Target: an N-acetyltransferase from Staphylococcus.

Target sequence: MSYSEHTIPDTENLKKLYASVGWWNYLSTDYDFQALIKNMDYVVTVWEDSELIGLIRALSDDCSVVFGQDILIKLQYQRQGIGRKLITMTLHRYKHVRQIILITDNSEKTNNFYRSLNMNKLENYNCNGFMILNNT

Starting binder sequence: SETPAQLIRRLTKEIEADRAVAAAKAAADPGNEDLNDIVEELREVIENGYNFLKTGKSKYLDGVNRPPG

Structure prediction before any mutation:
């Protein structure tokens, strides 16, 4: 199992990884997976031999904010500390940046996971998030 | 080239193969609740793939991260 901060995965591996978490809208619309990775400011990929098994991707101005766009790990490789390592690598890379933000599902398991990394819900800072979903 | 429906069906079948391997590991380690949970989560993702083919809807919202374990 290896981690890379400099690899752009092939499109087939990316499709398999995104399918593994049920994000079928990316797959159904002929989405540009190369652009998805190349336009990010920070990407870490996780490999078992030639298989892409996980990634984290983030956008940042490198001074005020980091937005964690996706964190994915194939289900059969979860529960092994990979997700925690991906996030801690990102937190370390951006230790000089004040705000590090991501969007998660609202489950107790997810809340406990991020709280264990000393992250807090936006409501603890008296603020909200807003989203619009465009159907294409 | 492969259509989106052909791709989704193919990748859902690959996840079925992944579940079969995980289920064999779970059977070999019957006290491991993490392996049992993984097998069930794979079943749910497979079901969602086939439902997406029928309805165009997924129960998983794109870009909303779930616990990476």

All structures and binding outcomes here come from computation, not from experiment.

## Design 1: G63H and P67Y

In the binder's C-terminal loop, Gly63 only grazes the target around Tyr26 and Asp70, while Pro67 rests on target Lys109 and Thr110. The predicted outcome is essentially no change in affinity, so the starting design remains the incumbent. His63 hydrogen-bonds to target Tyr26, Arg57 and Asp70, and Tyr67 meets target Phe113. Losses elsewhere, including binder Glu41's salt bridge to target Lys109, may offset these gains.

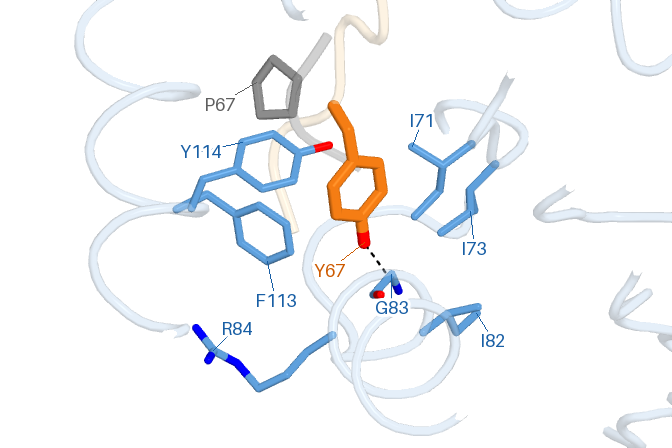
P67Y is shown near target Ile71, Phe113 and Tyr114, with the old side chain gray, the new one orange and target residues blue. Only one of the repeated predictions is pictured each time, with dashes for its possible hydrogen bonds; the text goes by what most predictions agree on, which may be fewer bonds.

## Design 2: P67Y

This time Pro67, lying against target Lys109 and Thr110, is replaced alone. The computed interface is likely better than the incumbent's, and P67Y is carried forward. Tyr67 contacts target Arg79, Lys109 and Phe113, with backbone hydrogen bonds to Gln78 and Thr110. The larger residue probably covers this patch more fully, and the comparison suggests that G63H cancels the benefit in design 1.

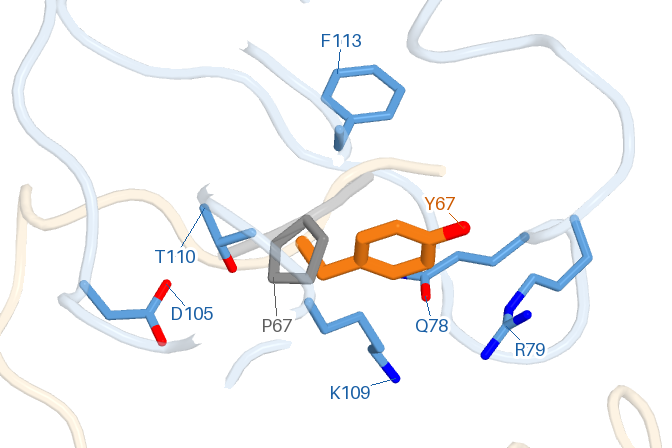
P67Y appears among target Gln78, Arg79, Lys109, Thr110 and Phe113.

## Design 3: N48D

Asn48, in binder helix 2, makes only glancing contact with target Gly22 and Trp24. The variant's predicted grip tightens, and N48D joins the incumbent. Asp48 hydrogen-bonds to target Trp24, plausibly because a carboxylate is a good acceptor for the indole NH. That seems to outweigh binder Leu11 and Ile15 losing touch with the same ring.

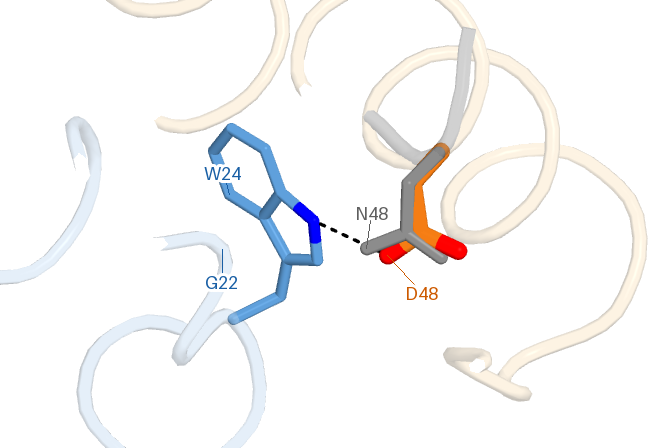
N48D is shown beside target Gly22 and Trp24.

## Design 4: L7Y

Leu7, in binder helix 1, sits against target Lys15 and Leu27. Under L7Y, interaction is predicted to be disfavoured, so leucine stays. Tyr7 keeps both partners and hydrogen-bonds to target Glu12, but binder Arg10 loses its salt bridge to that glutamate. Binder Pro4 and Leu11 also lose contacts, suggesting that the ring unsettles the helix.

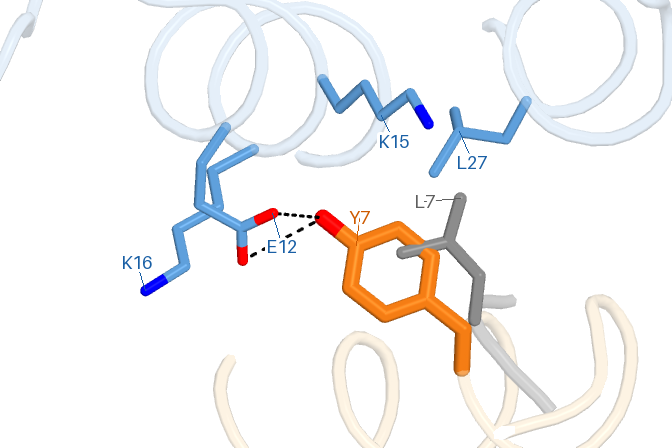
L7Y appears with target Glu12, Lys15, Lys16 and Leu27.

## Design 5: N65H

The binder's loop residue Asn65 hydrogen-bonds to the target backbone at Ile71, Ile103 and Asp105. The prediction for N65H is a loss of affinity, and the incumbent stands. His65 reaches target Trp23, Leu102 and Tyr114 but gives up the bond to Ile71 and the backbone pairing with Ile103. The compact amide probably fits these backbone groups better than a ring can.

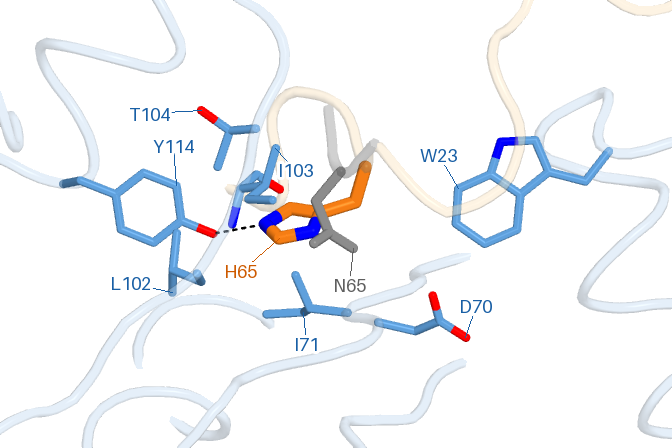
N65H is shown amid target Trp23, Ile71, Ile103 and Tyr114.

## Design 6: G49W

Gly49, in binder helix 2, scarcely reaches target Trp24. The modelled interface for G49W is likely far worse than the incumbent's, and the mutation is dropped. Trp49 contacts target Ala19 and Trp24, while binder Ile8, Ser58 and Asp62 lose contacts along target Gly22 to Trp24. Glycine may leave room that this stretch needs.

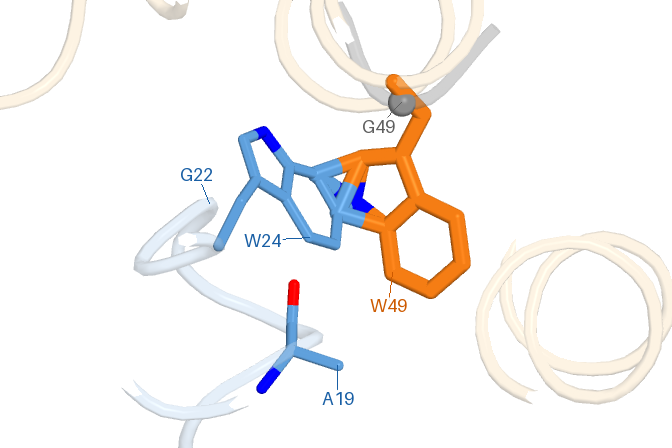
G49W appears next to target Ala19, Gly22 and Trp24.

## Design 7: D34Y

Asp34, in binder helix 2, forms a salt bridge with target Arg79. The modelled grip of the D34Y variant loosens, so aspartate is retained. Tyr34 still touches the arginine and hydrogen-bonds to target Gln78 and Gln80. These neutral bonds apparently cannot replace the charge pair, and binder Ile38 also parts from target Leu75.

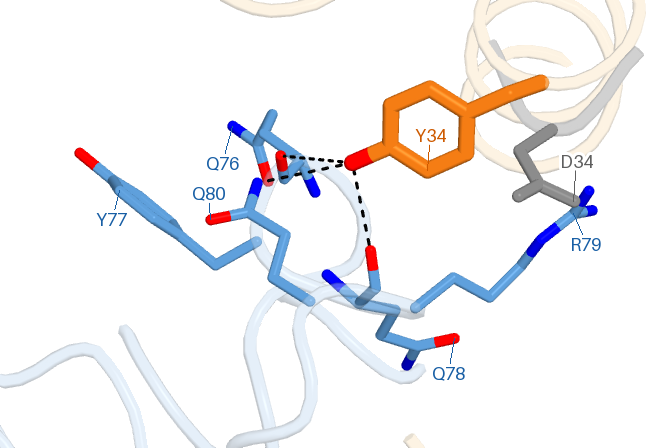
D34Y is shown with target Gln78, Arg79 and Gln80.

## Design 8: L11V

Leu11, in binder helix 1, lies across target Lys15, Lys16, Ala19 and Leu27. With L11V, interaction is expected to be largely unaffected, and the incumbent is kept. The shorter Val11 reaches only target Lys16 and Leu27, which suggests that some of leucine's coverage is dispensable.

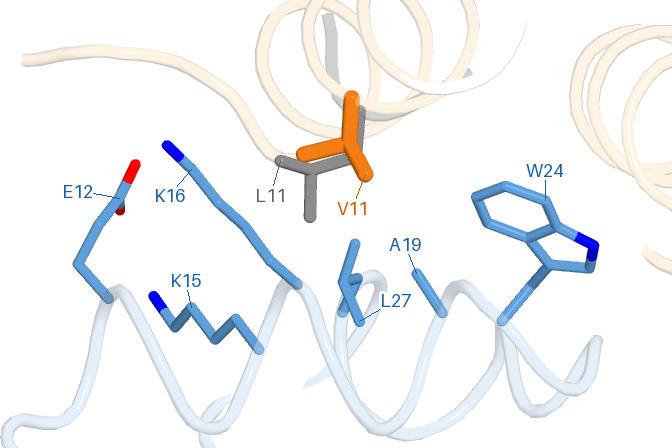
L11V appears among target Lys15, Lys16, Ala19 and Leu27.

## Design 9: L61A

Leu61, in the binder loop, leans on target Leu133. The predicted outcome for L61A is no real change in affinity, and the mutation is not adopted. Ala61 gives up that contact and makes a backbone hydrogen bond to target Trp23. Either the leucine contributes little or the loop's new bonding compensates.

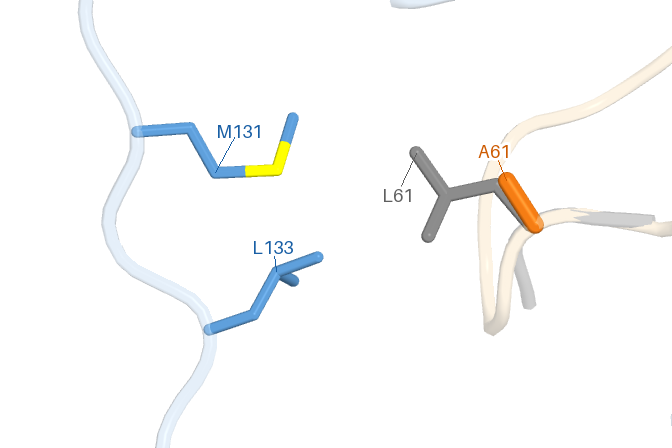
L61A is shown near target Met131 and Leu133.

## Design 10: Y67F

The binder's Tyr67 spans target Arg79, Lys109 and Phe113. The computed interface for Y67F is likely on a par with the incumbent's, so tyrosine stays. Phe67 retains target Lys109, Phe113 and the backbone bond to Thr110, but loses Gln78 and Arg79. The benefit at this position therefore seems not to need the hydroxyl.

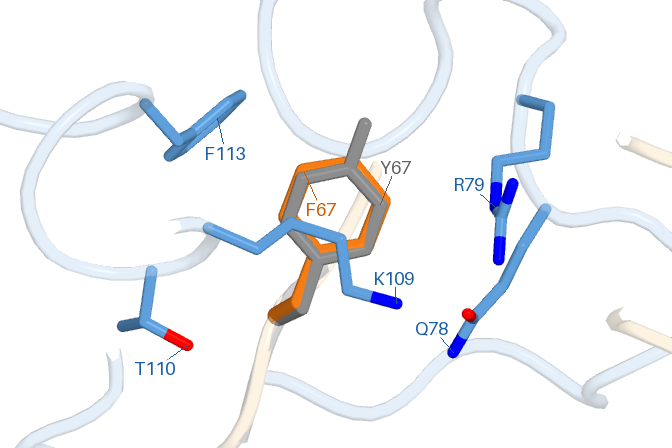
Y67F appears with target Arg79, Lys109, Thr110 and Phe113.

## Design 11: G49Y

Tyrosine replaces binder Gly49, which only brushes target Trp24. The predicted grip loosens sharply, and glycine remains. Tyr49 presses on target Trp24, while binder Asp48 loses its hydrogen bond to that ring and binder Phe52 separates from target Trp24 and Asn25. The added bulk probably displaces the tryptophan's existing partners.

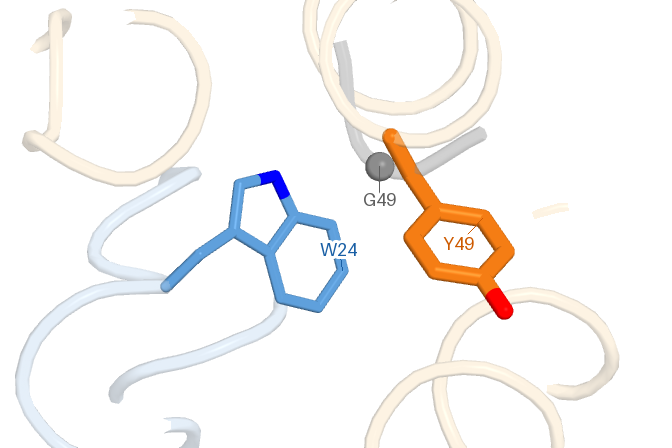
G49Y is shown beside target Trp24.

## Design 12: I15N and D48L

Ile15, in binder helix 1, touches target Ala19, and Asp48, in helix 2, hydrogen-bonds to target Trp24. Under this pair, interaction is predicted to be strongly disfavoured, and neither mutation is kept. Asn15 bonds to the backbone of target Ala19, but Leu48 cannot accept a bond from the indole and hardly contacts it. Design 3 makes that loss a likely contributor, though the two mutations are not separated.

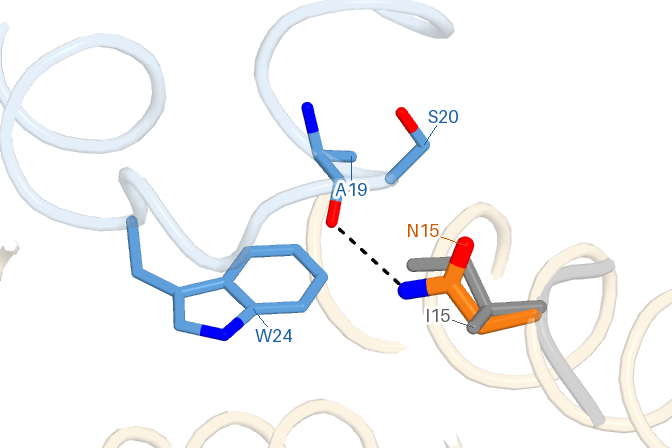
I15N appears near target Ala19, Ser20 and Trp24.

## Design 13: I8M and S58N

Ile8, in binder helix 1, nestles against target Trp24, Leu27 and Ser28, and Ser58, in the binder loop, bonds to the backbone of target Gly22. The predicted outcome is a loss of affinity, so both are discarded. Met8 keeps the same partners, while Asn58 trades its bond for contact with target Asn25. Binder Asp48 also loses its bond to target Trp24, a possible cause that cannot be assigned to either mutation.

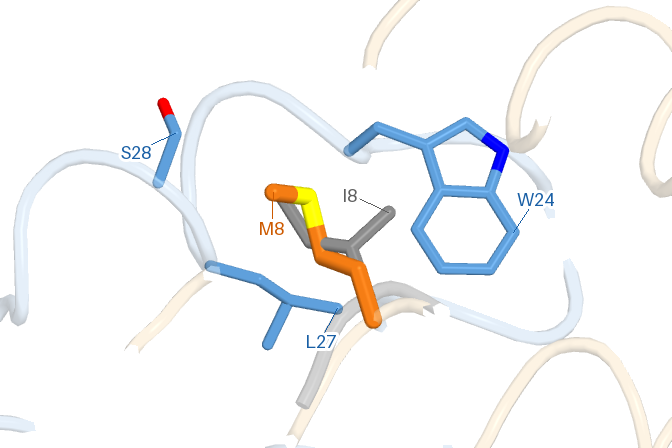
I8M is shown with target Trp24, Leu27 and Ser28.

## Design 14: G49E

Binder Gly49, at the fringe of target Trp24, becomes glutamate. The modelled interface is likely worse than the incumbent's, which is retained. Glu49 lies against the tryptophan, and binder Ser58 and Val64 lose contacts with target Gly22 and Asp105, respectively. Crowding would fit all three replacements here, with flexible glutamate perhaps easier to accommodate than the aromatic rings.

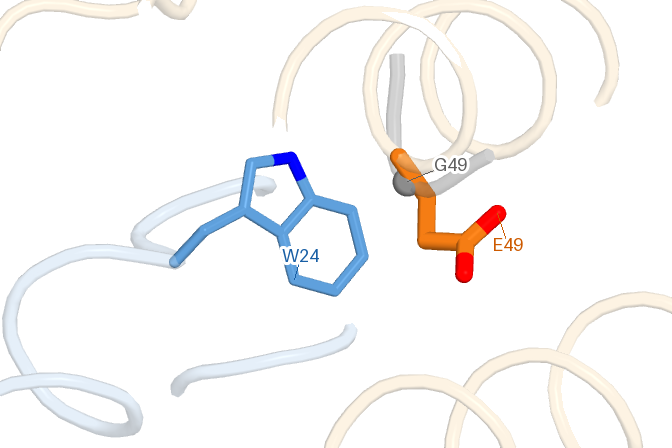
G49E appears next to target Trp24.

## Design 15: R19H and L42I

Arg19, in binder helix 1, has no lasting contact with the target, and Leu42, in helix 2, meets target Leu75. The variant's predicted grip tightens, and both mutations enter the incumbent. His19 likewise has no settled partner, and Ile42 still meets target Leu75. The contacts do not explain the gain, and neither mutation can be credited alone.

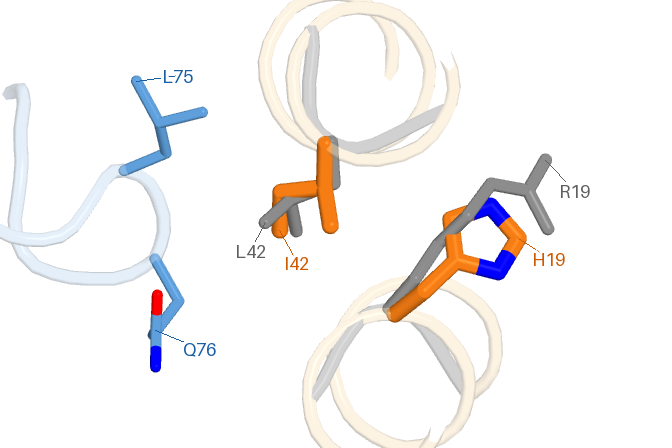
L42I and R19H are shown with target Leu75 and Gln76.

## Design 16: I38M

Ile38, in binder helix 2, rests on target Arg79. Under I38M, interaction is expected to be about the same, leaving the incumbent in place. Met38 contacts target Leu75 and Gln76 instead, while binder Asp37 loses its salt bridge to target Arg79. The new packing and the lost contacts may roughly cancel.

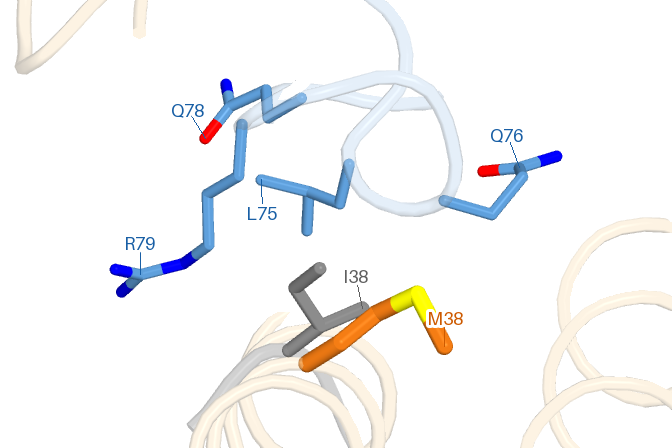
I38M appears among target Leu75, Gln76 and Arg79.

## Design 17: Y60E and R66E

In the binder loop, Tyr60 covers target Gly22, and Arg66 bonds to the backbone of target Val21 and touches Asp105. A loss of affinity is predicted, and the pair is dropped. Glu60 finds no stable partner, and Glu66 keeps only target Asp105, where like charges may repel. The bond between binder Asp48 and target Trp24 disappears too. Either mutation, or both, could be responsible.

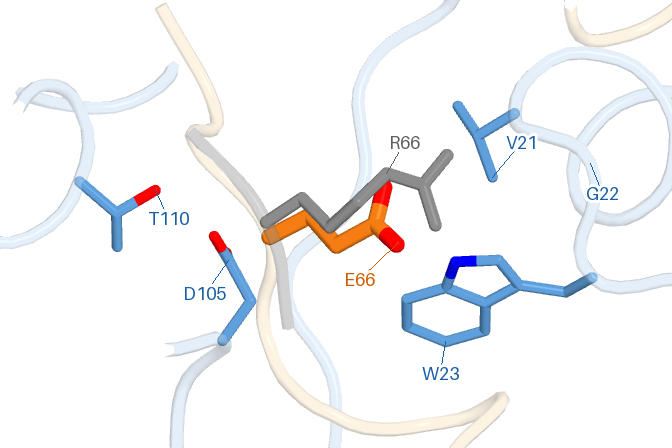
R66E is shown near target Val21, Gly22 and Asp105.

## Design 18: L11I

In the incumbent, Leu11 contacts target Lys15, Lys16 and Ala19. The computed interface for L11I is likely about equal to the incumbent's, so leucine stays. Ile11 keeps both target lysines and loses the alanine. Together with L11V, this suggests a position tolerant of different branched aliphatic side chains.

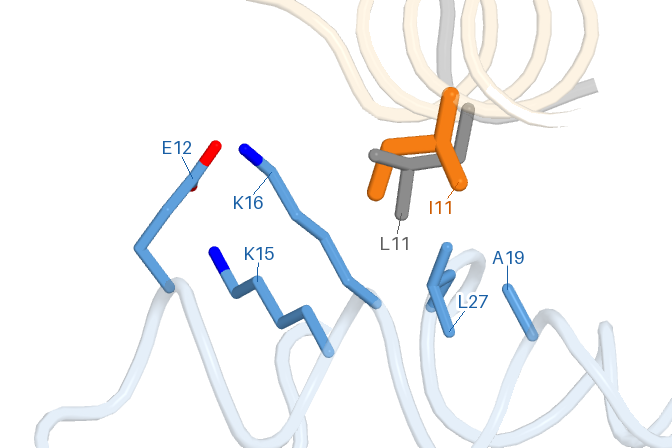
L11I appears with target Lys15, Lys16 and Ala19.

## Final design

The best overall is design 15, which carries R19H, L42I, N48D and P67Y. It is predicted to bind far better than the starting design, and its interface is modelled with confidence.

Final binder sequence: SETPAQLIRRLTKEIEADHAVAAAKAAADPGNEDLNDIVEEIREVIEDGYNFLKTGKSKYLDGVNRYPG

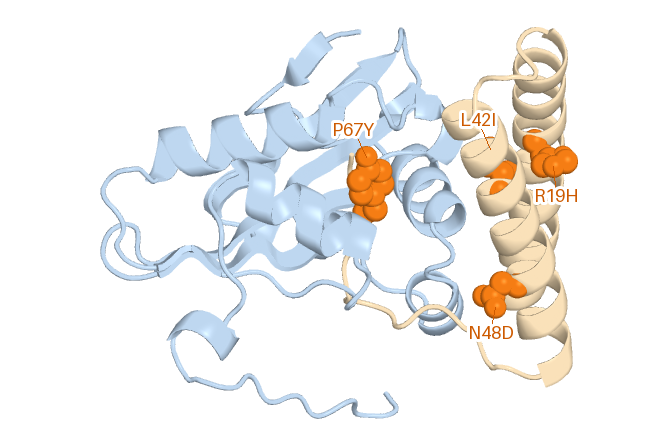
The whole final complex shows the target in pale blue, the binder in pale orange and the side chains that differ from the start as orange spheres.

## What this target wants from a binder

Around target Trp24, the predictions favour aspartate at binder position 48 as a hydrogen-bond acceptor and glycine at 49, with binder Ile8 and Phe52 supplying hydrophobic contact. Near target Arg79 and Leu75, they favour keeping the binder's acidic Asp34, which shares the arginine with Asp37 and Glu41. Binder Ile42 is favoured there too, though only tested together with His19.

In the binder loop, the predictions favour asparagine at 65 for bonding to the target backbone and an aromatic ring at 67 against target Lys109 and Phe113. Binder positions 11, 38 and 61 tolerate the nonpolar replacements tried.

The predictions argue most clearly against bulk at binder position 49, and also against tyrosine at 7 or 34, histidine at 65, and paired glutamates at 60 and 66. New hydrogen bonds alone are a poor guide, since several mutations add them while disturbing existing contacts, and predicted binding weakens.